Engineer: How does a nanobody grip a helical surface where small alanines and greasy leucines lie among charged and polar side chains? The target is a DUF4167 domain-containing protein from an unclassified Bosea.

Target sequence: MNDRRPRTQMSRPAPRPQRGSLGPAAMRQAYERCLTLAQAAALAGDRIEAERHYQQAEHYLRSLAEERAA

Starting nanobody: QLQLVESGGGLVQAGGSLRLSCTASGSTYVMGWFRQGPGKEREFVAVIDWNGTVTYYVDSVKGRFTISRDNAKNTLYLQMNSLKSEDTAVYYCAASRGHYSDFSYWGKGTRVTVSS

Analyst: All structures and effects here come from computation, not from experiment. Numbering is sequential along each chain and follows no antibody scheme. Each variant is compared with the template, the best design so far.

Engineer: Rate the binder substitution Y100H: does it help, hurt, or do neither?

Analyst: It is predicted to hurt. Binder Y100 lies against target E32 and L35 and hydrogen-bonds to E32. With histidine, no reliable binding pose emerges. The smaller ring probably cannot cover the leucine and reach the carboxylate as tyrosine does.

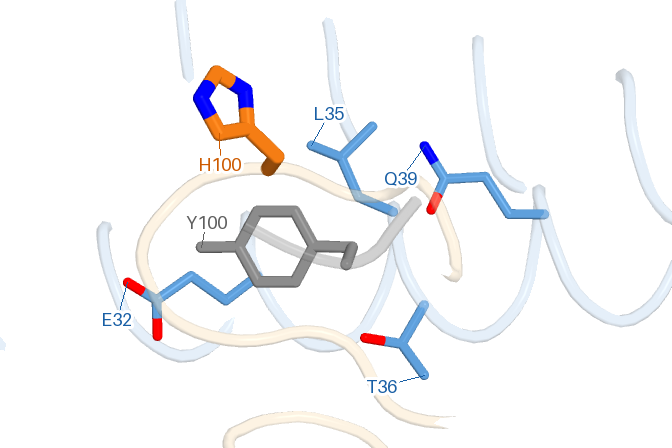
Y100H overlaid on the template's pose, with the old side chain gray, the new one orange, and target E32, L35, T36 and Q39 blue. Each close-up shows one of several predicted models, with close polar atoms joined by dashes; the text goes by what most predictions agree on, which may be fewer bonds.

Engineer: What is the expected effect of V30K on binding?

Analyst: It is expected to enhance binding. Valine only grazes target T36, whereas lysine hydrogen-bonds to target Q39, which suggests that its length and polar tip are useful. Binder Y100 also gains contact with target Y31, while binder S101 gives up its packing and backbone hydrogen bond with Q39. This variant becomes the template.

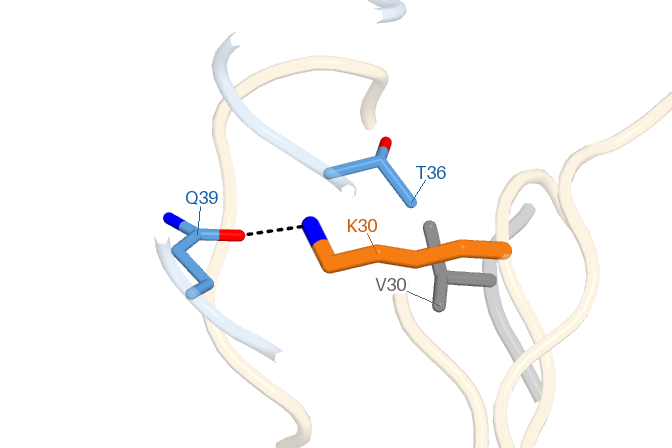
V30K with target T36 and Q39.

Engineer: How does T53S+D102T fare against the template?

Analyst: It fares better in the prediction, and both substitutions are kept. Binder T53 has no consistent contact, and serine just brushes target R33. At binder position 102, threonine rests against target Q39, which aspartate hardly reaches. That closer fit may contribute, but neither substitution is tested alone.

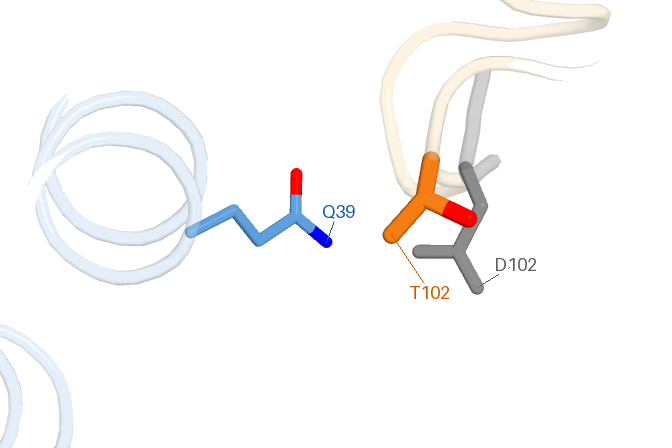
D102T with target Q39.

Engineer: Explain briefly how S101Y+F103A changes binding.

Analyst: It sharply erodes predicted binding. In the template, binder S101 skims target Q39 and binder F103 sits against target L43; the variant has no dependable pose. Alanine may give up a hydrophobic contact and tyrosine may crowd the loop, but their effects cannot be separated.

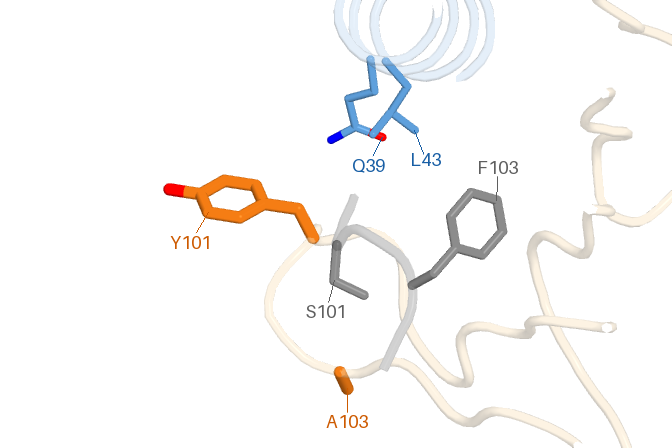
S101Y+F103A overlaid on the template's pose, with target Q39 and L43.

Engineer: Does S101N alone help, hurt, or make no difference?

Analyst: The prediction is that it hurts. Serine and asparagine both make only glancing contact with target Q39, so the contacts do not explain the drop. Serine stays.

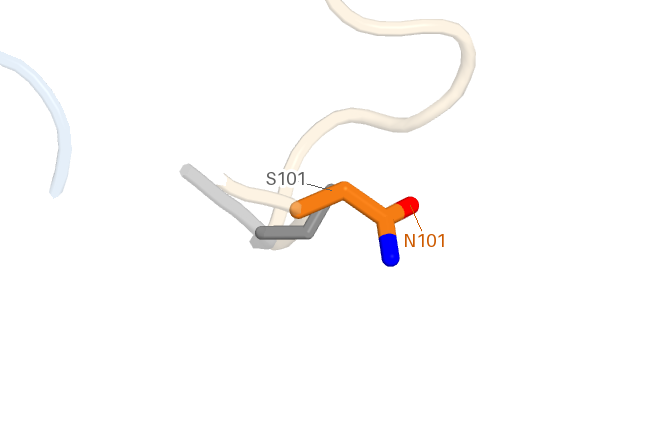
S101N, with no target residue close enough to draw.

Engineer: What should I expect from Y56L?

Analyst: Expect greatly diminished binding. Binder Y56 spreads over target L37, A40 and A41, and the leucine variant cannot be placed with confidence. Small alanines leave a shallow surface that plausibly suits a broad aromatic ring better than a branched side chain, even a hydrophobic one.

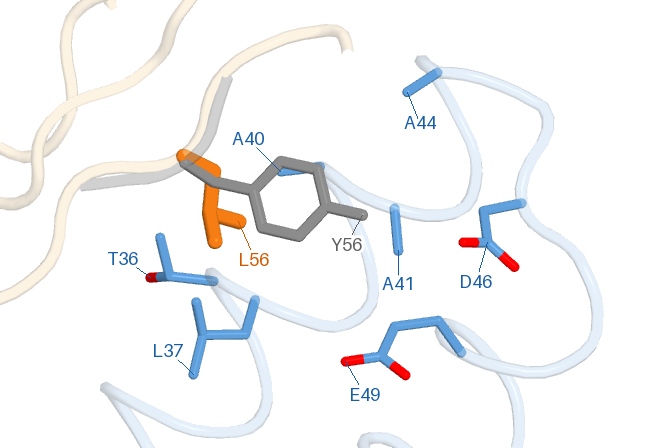
Y56L overlaid on the template's pose, with target T36, L37, A40, A41, A44, D46 and E49.

Engineer: How does G98D compare with the template?

Analyst: It is predicted to fare better and is carried forward. Neither glycine nor aspartate keeps a contact with the target. However, the hydrogen bond from binder Y100 to target E32, seen in the starting design, is regained. Replacing a flexible glycine may steady the loop that presents the tyrosine.

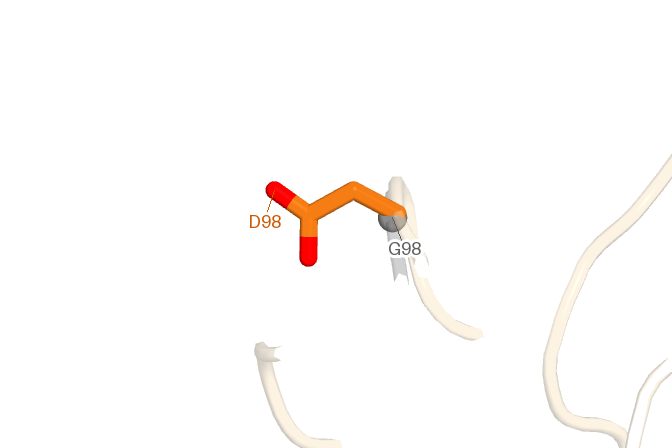
G98D, with no target residue close enough to draw.

Engineer: What does V54I do to binding?

Analyst: It erodes modelled binding. Both side chains lie against target R33 and L37, so the contacts offer no clear reason. The extra carbon finds no new partner and may simply fit less comfortably.

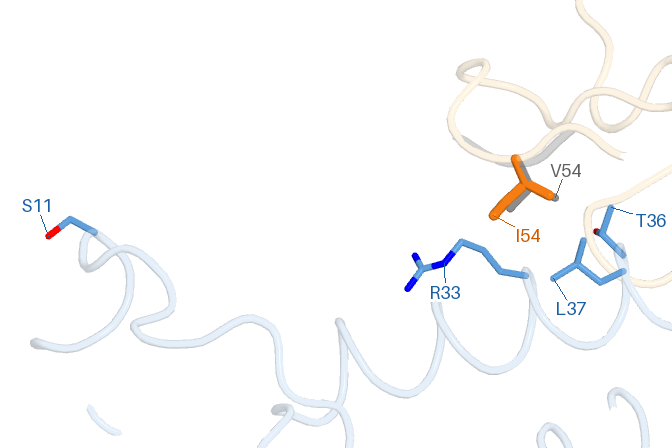
V54I with target S11, R33, T36 and L37.

Engineer: How would you rate Y100K?

Analyst: It hurts, by prediction. The template's tyrosine contacts target Y31, E32 and L35 and hydrogen-bonds to E32. Lysine retains only the backbone hydrogen bond to target Q39, which needs no particular side chain. Binder Y29 picks up a hydrogen bond to target E32, but that does not make up the loss. Together with Y100H, this suggests that the site favors a large ring with a polar tip.

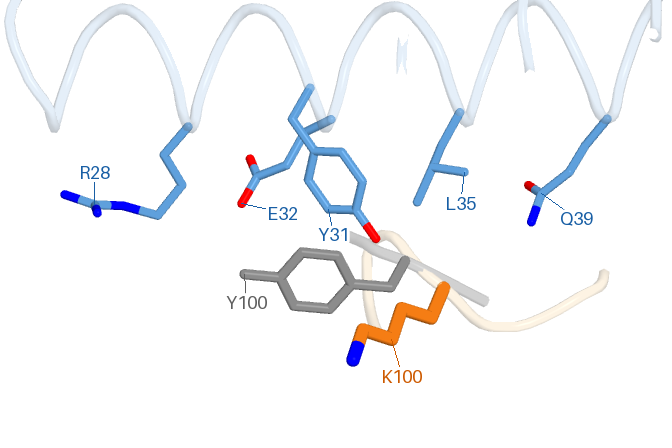
Y100K with target R28, Y31, E32, L35 and Q39.

Engineer: I need a short answer on F103R: what is its expected effect?

Analyst: It is expected to diminish binding severely. Phenylalanine gives target L43 a nonpolar partner, and with arginine there is no trustworthy pose. A charged group is probably a poor match for that leucine. This agrees with S101Y+F103A, which also removes the ring.

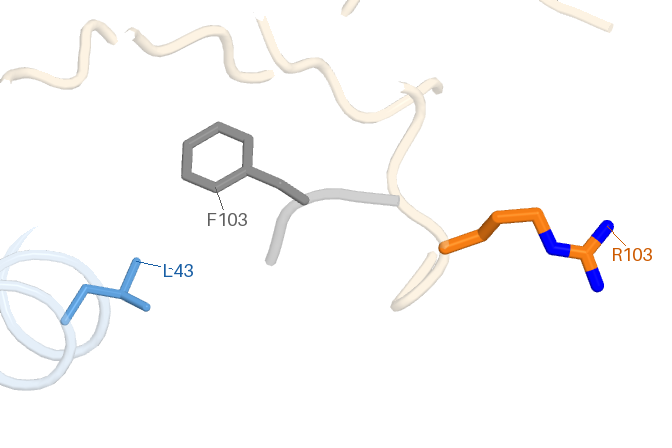
F103R overlaid on the template's pose, with target L43.

Engineer: How does the S96R variant fare?

Analyst: Far worse, according to the prediction. Binder S96 has no stable contact with the target, yet arginine leaves the complex without a convincing arrangement. No lost side-chain contact accounts for this. A long, charged residue might crowd the interface or disturb the neighboring binder loop.

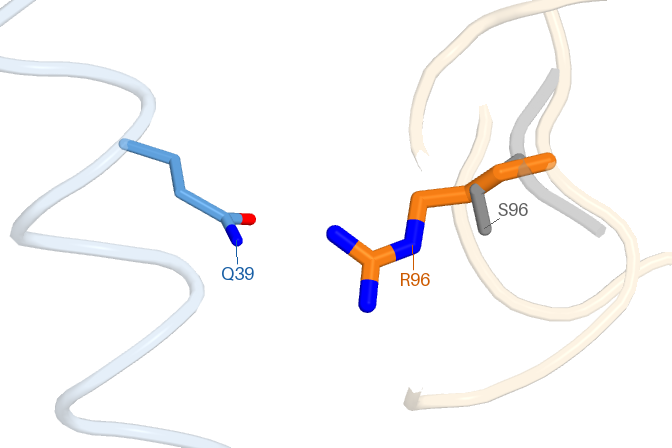
S96R overlaid on the template's pose, with target Q39.

Engineer: How does K30P change binding?

Analyst: It strongly erodes computed binding. The template's lysine lies along target T36 and hydrogen-bonds to target Q39. Proline scarcely meets T36 and cannot donate that bond, and it may also strain the backbone. Binder V47 gains contact with target A40 without rescuing the variant.

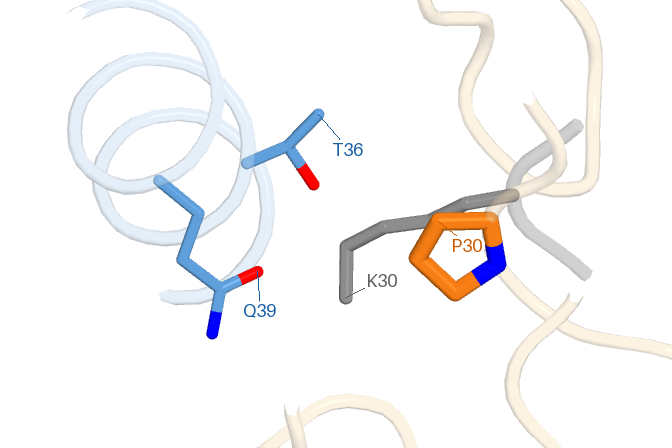
K30P with target T36 and Q39.

Engineer: Rate K30V, the return to the starting residue: helpful, harmful, or neutral?

Analyst: It is predicted to be very harmful. Valine loses the hydrogen bond to target Q39 and only brushes target T36. Binder V47 also loses its contact with T36, and binder Y100 loses both its packing against target Y31 and its hydrogen bond to target E32. Since valine and proline both fall short, lysine's reach seems to matter, possibly for seating its neighbors too.

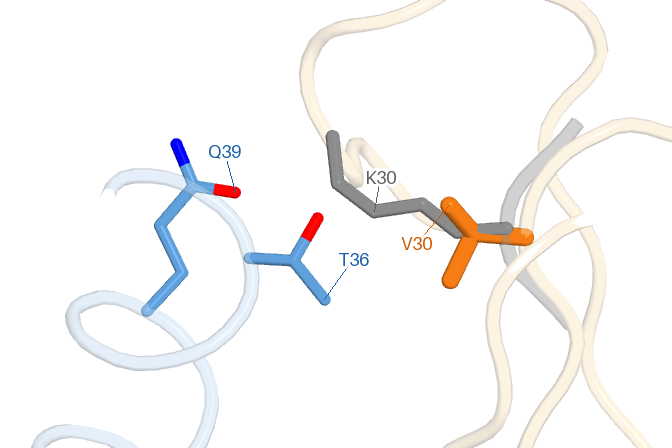
K30V with target T36 and Q39.

Engineer: What effect is expected from D49K?

Analyst: Binding is expected to fall steeply. Binder D49 sits at the edge of contact with target R33, and the lysine variant yields no reliable pose. Swapping a negative charge for a positive one near an arginine may turn attraction into repulsion, even without close packing.

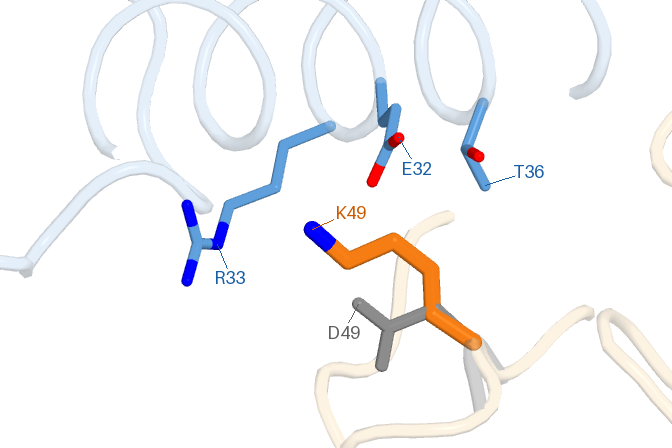
D49K overlaid on the template's pose, with target E32, R33 and T36.

Engineer: How does T55L fare relative to the template?

Analyst: It is predicted to fare far worse. Binder T55 touches target L37 only lightly, and with leucine the pose becomes uncertain. So slight a contact explains little. Threonine favors extended strands, so it may help position the adjacent binder residues V54 and Y56.

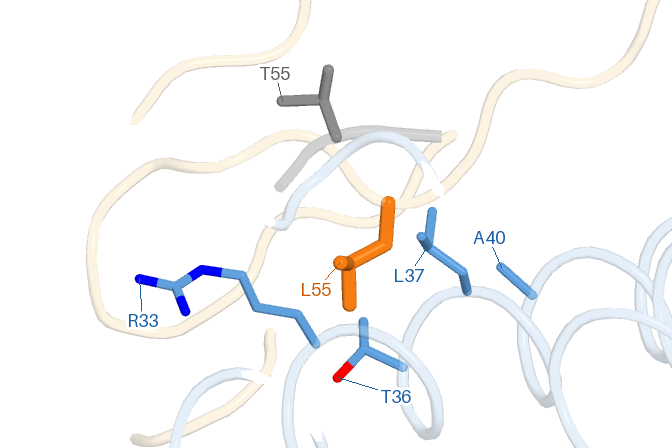
T55L overlaid on the template's pose, with target R33, T36, L37 and A40.

Engineer: Explain briefly what D49G does to binding.

Analyst: It erodes predicted binding. The aspartate's faint contact with target R33 disappears, although binder V47 gains contact with target A40. Removing the negative charge costs less than reversing it, which fits an electrostatic role for aspartate, though glycine's flexibility could also contribute.

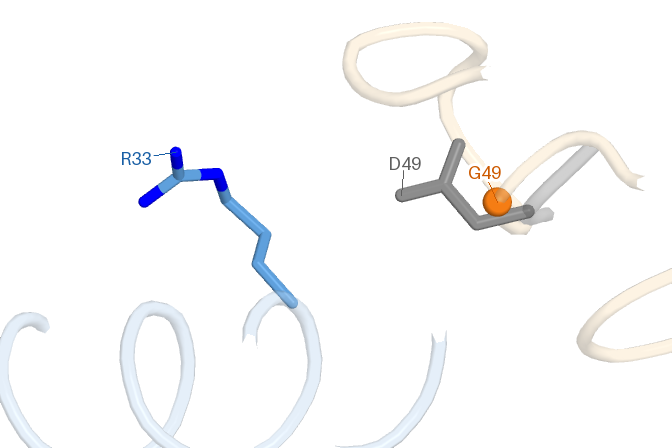
D49G with target R33.

Engineer: Which design ranks highest overall?

Analyst: The one carrying V30K+T53S+G98D+D102T. It ranks far above the start, and its predicted interface is moderately confident.

Final sequence: QLQLVESGGGLVQAGGSLRLSCTASGSTYKMGWFRQGPGKEREFVAVIDWNGSVTYYVDSVKGRFTISRDNAKNTLYLQMNSLKSEDTAVYYCAASRDHYSTFSYWGKGTRVTVSS

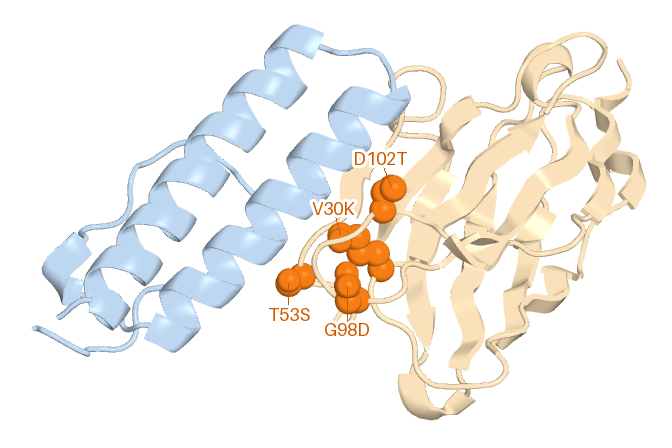
The whole final complex, with the target pale blue, the binder pale orange, and side chains that differ from the start as orange spheres.

Engineer: What does this target want from a binder?

Analyst: The predictions favor aromatic cover for its leucines and alanines. Binder Y56 spans target L37, A40 and A41, and also contacts and hydrogen-bonds to target E49. Binder F103 meets target L43. Binder F34 and F44 share that leucine, with F44 extending to target A40 and A44, although no variant tests those two phenylalanines.

For the more polar stretch, they favor side chains that both pack and hydrogen-bond. Binder Y100 covers target Y31, E32 and L35, bonding to E32 and, through its backbone, to target Q39. Binder K30 runs past target T36 to reach Q39 as well.

Around these, the predictions prefer a compact valine at binder position 54, an aspartate at 49 near target R33, and an aspartate at 98, which seems to act indirectly. Binder S53 and T102 are supported only as a pair. They argue against replacing the tested aromatics with smaller or charged residues, shortening binder K30, or putting a positive charge at binder position 49. They also disfavor the larger residues tried at binder T55, S96 and S101, so a position that hardly touches the target is not necessarily free to change.